Interviewer: Which surface of the target does this binder cover?

Designer: The target is small ribosomal subunit protein bS16. The 72-residue minibinder covers hydrophobic side chains on its strands, a neighbouring helix and a histidine-bearing loop. Every structure and binding change here is computed, not measured.

Interviewer: The target sequence is: MSVKIRLAQRGKKQSRTFRVVVADSRSPRDGRIIEDIGYYDPHHEPSKVEINIEKAVHWLETGAQPTERAKKLLEISGAWAKWRSEKGEVVSIPQAPPPKVKSKVKETKNEEE

The starting binder is: SEKAMLRAFLRLAYRYDDLAERARSRAELLAVRDSFLNESRARFGLRYRYKAEEYFDIPHMKKPGEDDEDDQ

Computed backbone of the complex, before any changes:
């Protein structure tokens, strides 16, 4: 693991915000960052979660490993789902497990025969 | 007002930040978390139920090894 997506705390007590940053996982102490890809400010309602989705997906594609806290923000922002969707695009894998289609029809009410 | 309600929530949350930082075990941290969520629900009902979890978990529910934070 060479690159990590993590949070970097900013601000003072009662004004803390967090940047979402990409950093080398081998430099945990000084927190030197490669790129700032977003931030989180819980002092708003709803919380301000602003992630550059394209940058986040790019780093995830290169194998960057998010910490659990950063992953939560990637999930809230939709970046995680977008990255998973792009990896899950069927490039040449059979799309055949179609129970999804059956579920969709089932949406309806319980229109079962 | 919405701003006044949020400030009241944040004032409560800041007190629990202090308690969380003083917790000496994960069990104690979870107890602080539960107290925060319960008090938030009692004071604000469902208004901040998701925000309270988010507010506590992101800064305080760290895994070992997740400590590369710059506090500035």
């Amino acid at each position: 693991m060479s690159v990590k997506i993590r949070l970097a705390q900013r601000g003072k007590k009662q004004s803390r915000t967090f940047r979402v940053v990409v950093a080398d996982s081998r430099s945990p102490r000084d927190g030197r960052i490669i790129e700032d890809i977003g931030y989180y400010d819980p002092h708003h309602e709803p919380s301000k979660v602003e992630i550059n989705i394209e940058k986040a997906v790019h780093w995830l594609e290169t194998g960057a490993q998010p910490t659990e806290r950063a992953k939560k923000l990637l999930e809230i922002s939709g970046a995680w789902a977008k990255w998973r969707s792009e990896k899950g695009e069927v490039v040449s894998i059979p799309q055949a497990p179609p129970p999804k289609v059956k579920s969709k029809v089932k949406e309806t009410k319980n229109e079962e025969e | 007002s919405e701003k006044a309600m949020l400030r009241a929530f944040l004032r409560l949350a800041y007190r629990y930040d202090d308690l969380a930082e003083r917790a000496r075990s994960r069990a104690e941290l979870l107890a602080v978390r539960d107290s925060f969520l319960n008090e938030s629900r009692a004071r604000f009902g469902l208004r901040y139920r998701y925000k309270a979890e988010e507010y506590f978990d992101i800064p305080h529910m760290k895994k070992p090894g997740e400590d590369d934070e710059d506090d500035q």

Call the best design so far the parent sequence. Does K51H make it bind better?

Designer: No, predicted binding is far worse. Binder Lys51 forms a salt bridge with target Glu45 and hydrogen-bonds to Ser47 and the backbone of Pro42 and His44. The mutant has no reliable pose, but histidine probably lacks the reach and steady charge for that network.

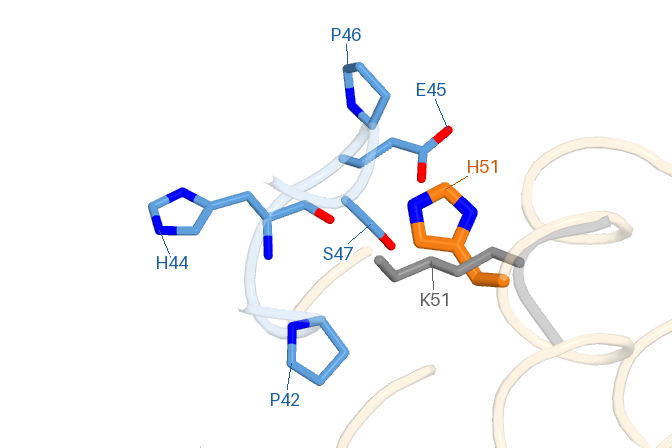
K51H overlaid on the parent pose near target Pro42, His44, Glu45 and Ser47, with the old side chain gray, the new orange and target residues blue. Throughout, dashed lines are the polar contacts of just the one model drawn; some don't hold up in repeat predictions, and the text doesn't count them.

Interviewer: Does Y48F+Y55F bring stronger binding than the parent sequence?

Designer: No, modelled binding weakens sharply. Binder Tyr48 rests against target Glu45, and binder Tyr55 against target Pro42. Removing both hydroxyls leaves the placement uncertain, which those packing contacts alone don't explain.

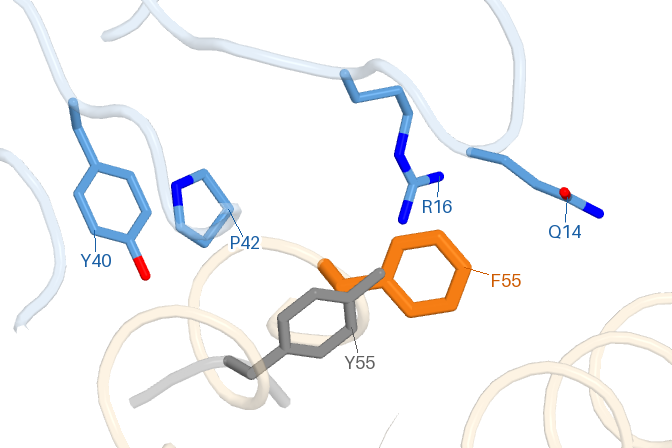
Y55F overlaid on the parent pose near target Tyr40 and Pro42.

Interviewer: Can you tell me whether K62P+K63S improves or worsens binding?

Designer: It worsens predicted binding. In the binder's loop, Lys62 lies against target Arg69 and Lys63 pairs with target Glu68. No dependable pose emerges. Proline may restrict the loop, but the edits can't be separated.

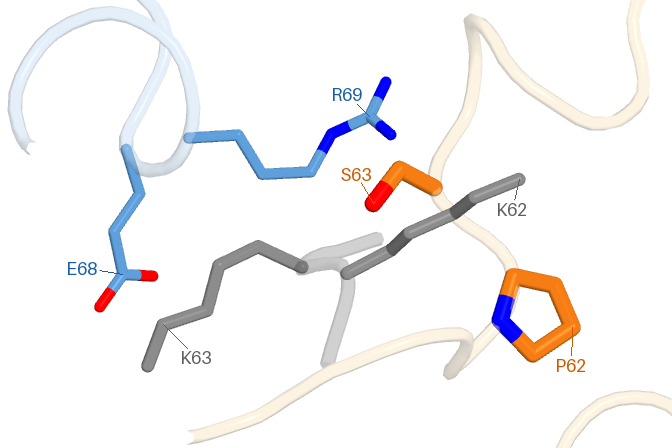
K62P+K63S overlaid on the parent pose near target Glu68 and Arg69.

Interviewer: Would ordering Y48R give me a better binder?

Designer: No, a far worse one is expected. Arginine might seem a natural partner for target Glu45, yet the mutant can't be placed reliably. The packing of the binder's tyrosine ring may matter more than an opposite charge.

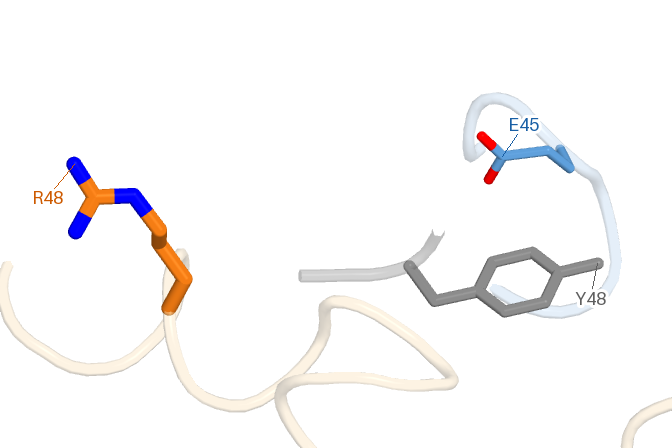
Y48R overlaid on the parent pose near target Glu45.

Interviewer: Quick question: does K51T+E54Q make it bind better?

Designer: No, computed binding falls steeply, and the pose is unresolved. Binder Glu54 hydrogen-bonds to target Tyr40 and Ser47, as glutamine could in principle. Threonine seems too short to replace binder Lys51, though either edit could contribute.

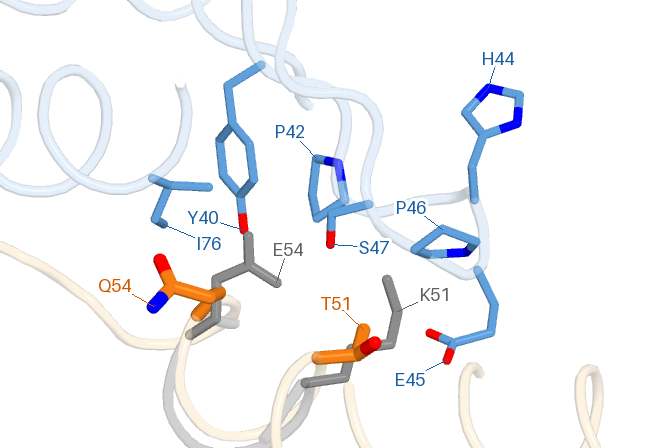
K51T+E54Q overlaid on the parent pose near target Tyr40, Glu45 and Ser47.

Interviewer: Does E54I+P59V bring about stronger binding?

Designer: Yes, much stronger binding is predicted, and both edits enter the parent sequence. Binder Ile54 gives up glutamate's hydrogen bonds and nestles against target Tyr40 and Ile76, while binder Val59 keeps proline's contact with target Phe18. Binder Asp57 and Ile58 gain contacts with target Lys72 and Leu7 respectively, though binder Tyr14 stops packing against target His43. Isoleucine probably suits this hydrophobic patch, and removing proline may steady the helix, but neither edit is tested alone.

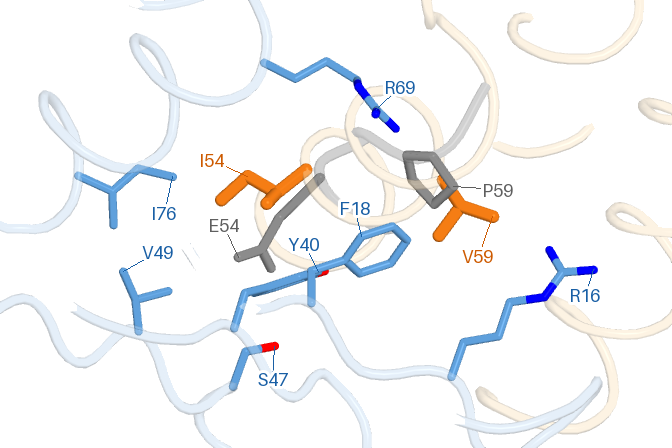
E54I+P59V near target Phe18, Tyr40 and Ile76.

Interviewer: Does I54T+V59D improve or worsen binding?

Designer: It worsens it greatly in the prediction, leaving no trustworthy pose. These binder positions face target Tyr40, Ile76 and Phe18. Burying a hydroxyl and a charge there is probably costly, since both must shed water.

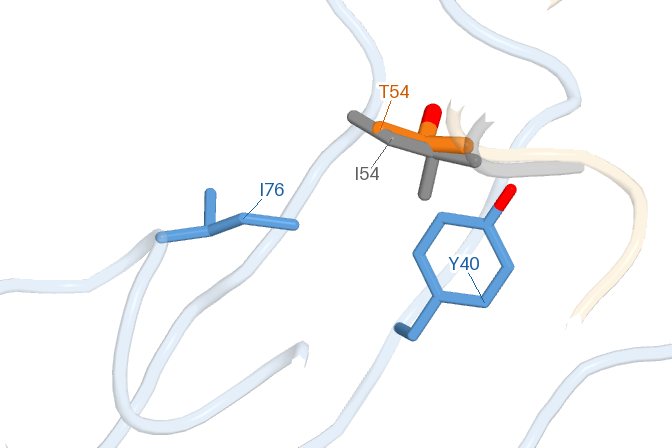
I54T overlaid on the parent pose near target Tyr40 and Ile76.

Interviewer: Would K51N give me a better binder than I have now?

Designer: No, a worse one is predicted. Binder Asn51 hydrogen-bonds to target Glu45, but the salt bridge disappears, along with the bonds to target Pro42, His44 and Ser47. As with histidine, this suggests that lysine's length and charge matter.

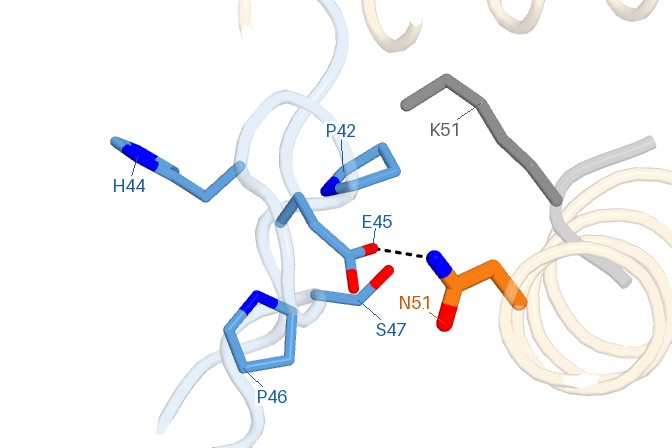
K51N near target Pro42, His44, Glu45 and Ser47.

Interviewer: Does Y14E+E66D make it bind the target better?

Designer: No, modelled binding is worse. Binder Glu14 still contacts target Gln14 but loses tyrosine's hydrogen bond to target His43. Binder Asp66 still touches target Thr67 but loses the salt bridge to Arg69 and the bonds to the backbone of Glu68 and Arg69, perhaps because it is shorter. A salt bridge gained between binder Asp17 and target Arg16 doesn't compensate.

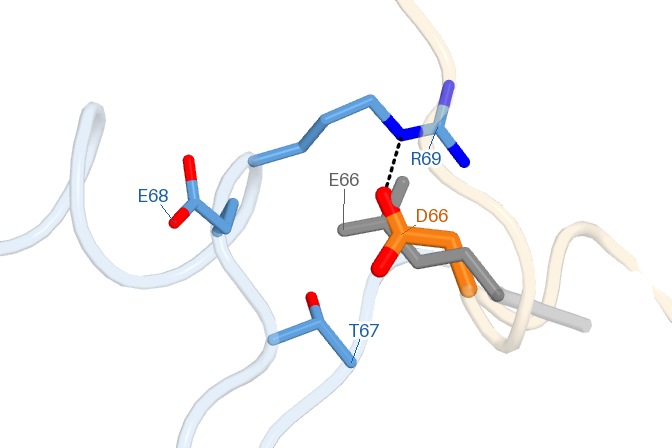
E66D near target Thr67, Glu68 and Arg69.

Interviewer: Does I58K+K62Y bind more strongly than the parent sequence?

Designer: No, predicted binding is far weaker, with no convincing placement. Binder Ile58 sits among target Leu7, Phe18, Tyr40, Arg69, Lys72 and Leu73, where a positive charge is probably unwelcome. Replacing binder Lys62, which leans on target Arg69, may also contribute.

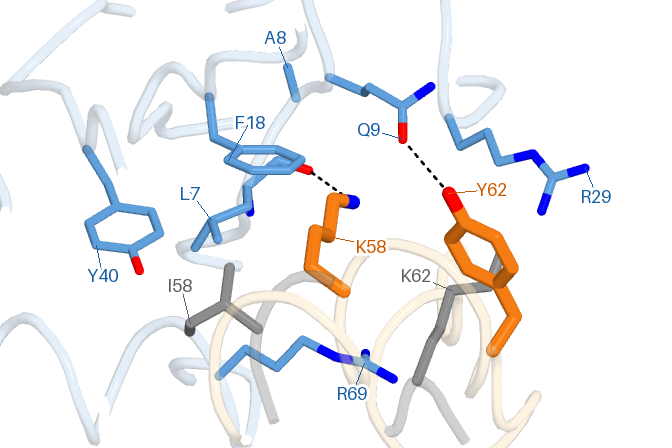
I58K+K62Y near target Leu7, Phe18, Tyr40 and Arg69.

Interviewer: Can you tell me whether L6R+D71Y helps or hurts?

Designer: It hurts computed binding. Binder Arg6 keeps leucine's contacts with target His44 and Glu45 and adds a hydrogen bond to the backbone of His43. Binder position 71 moves from target Arg10 to Ala8 and Ile33. These contacts don't explain the decline.

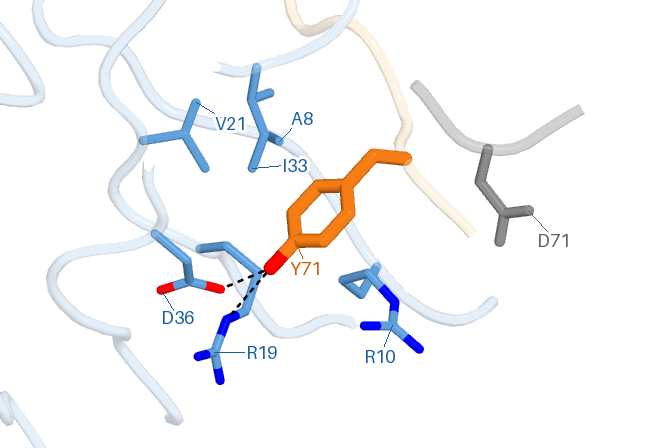
D71Y near target Ala8, Arg10 and Ile33, with the old binder overlaid on the new pose.

Interviewer: Would ordering L6H+K63R get me a better binder?

Designer: No, a much worse one is expected. Both new side chains keep the old contacts, and binder His6 adds a bond to the backbone of target His43. However, binder Tyr48 leaves target Glu45, and binder Glu66 approaches the like-charged target Glu68. Those shifts may hurt, but they don't clearly account for so large a drop.

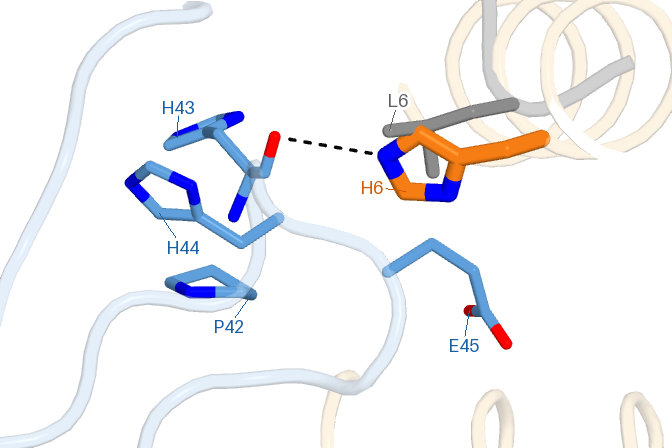
L6H near target His43, His44 and Glu45.

Interviewer: Quick question: does K63E make it bind better?

Designer: Yes, predicted binding goes up, and K63E joins the parent sequence. Binder position 63 trades its salt bridge with target Glu68 for a hydrogen bond to that residue's backbone, despite the like charges. Binder Glu66 shifts its own hydrogen bond from that backbone to target Thr67. The rearranged bonds may outweigh the repulsion.

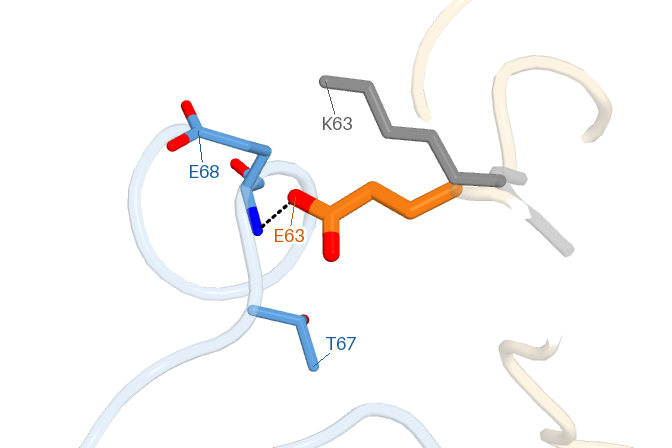
K63E near target Thr67 and Glu68.

Interviewer: Does E66Y bring about stronger binding?

Designer: No, modelled binding weakens. Binder Glu66 hydrogen-bonds to target Thr67 and pairs with target Arg69, whereas tyrosine lies against target Lys4 instead. Together with the aspartate mutant, this suggests the position needs both charge and reach.

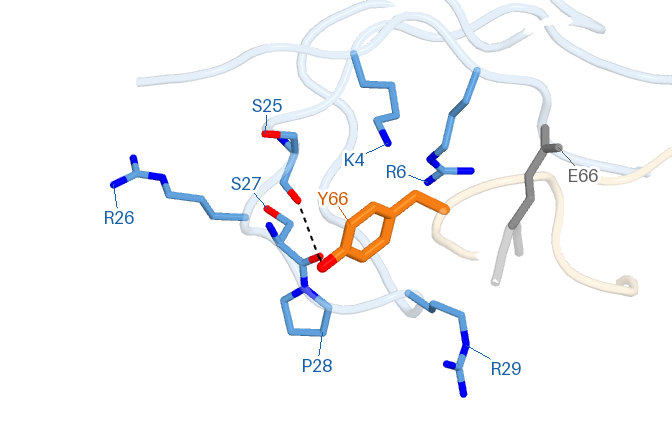
E66Y near target Lys4, Arg6 and Arg29, with the old binder overlaid on the new pose.

Interviewer: Does A4E+K62D improve or worsen binding?

Designer: It worsens it in the prediction. Binder position 4 has no lasting target contact either way, and binder Asp62 touches target Arg69 as lysine does, without gaining a salt bridge. Binder Glu2 now sits near target Glu45, a possible repulsion, but the cause is unclear.

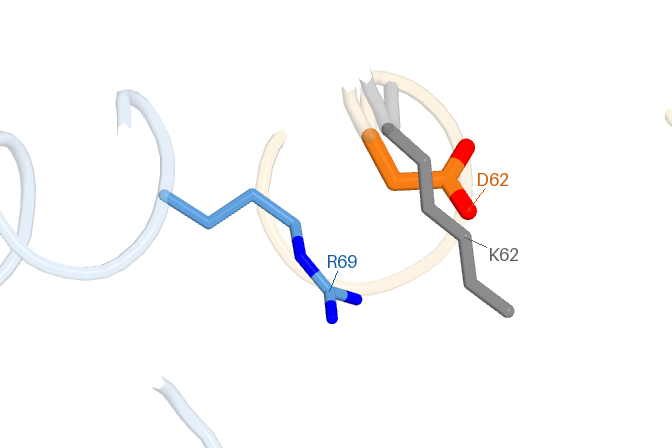
K62D near target Arg69.

Interviewer: Would ordering D67L give me a better binder?

Designer: No, a roughly equivalent one is predicted, so the parent sequence stays. Binder Asp67 only grazes target Arg6, and leucine rests against target Arg29 instead. This position seems to contribute little.

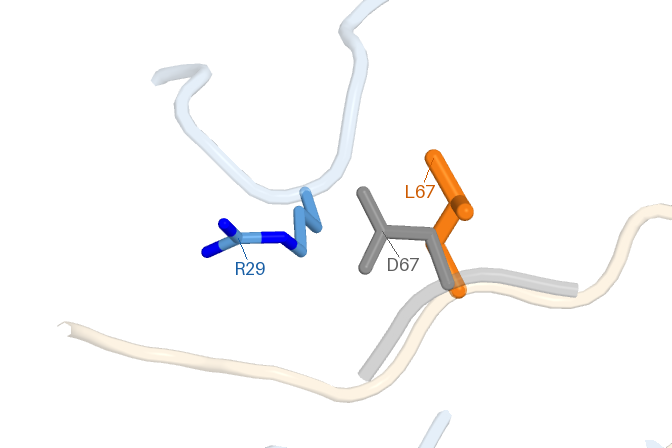
D67L near target Arg29.

Interviewer: Which design comes out best overall?

Designer: The one carrying E54I+P59V+K63E, with a confidently modelled interface and far better predicted binding than the start: SEKAMLRAFLRLAYRYDDLAERARSRAELLAVRDSFLNESRARFGLRYRYKAEIYFDIVHMKEPGEDDEDDQ

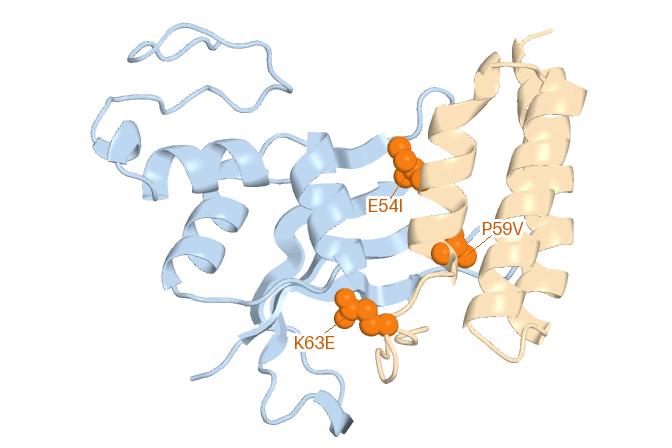
The whole final complex, with the target pale blue, the binder pale orange and side chains that differ from the start as orange spheres.

Interviewer: What does this target want from a binder?

Designer: The predictions favor a hydrophobic centre, with binder Ile54, Ile58 and Val59 covering target Leu7, Phe18, Tyr40, Leu73 and Ile76. Beside it, they favor the long, positive binder Lys51 reaching into the target loop around Glu45, with binder Tyr48 alongside. Binder Leu6, Tyr14, Tyr55 and Lys62 also look worth keeping, though that evidence comes from paired edits. In the binder's tail, glutamates at 63 and 66 suit the backbone of target Glu68 and its neighbours Thr67 and Arg69.

The predictions argue against polar or charged side chains in the centre, and against shortening binder Lys51 or Glu66. They also caution against choosing by charge alone: arginine at binder position 48, beside target Glu45, fares far worse, while glutamate at 63, beside target Glu68, fares better.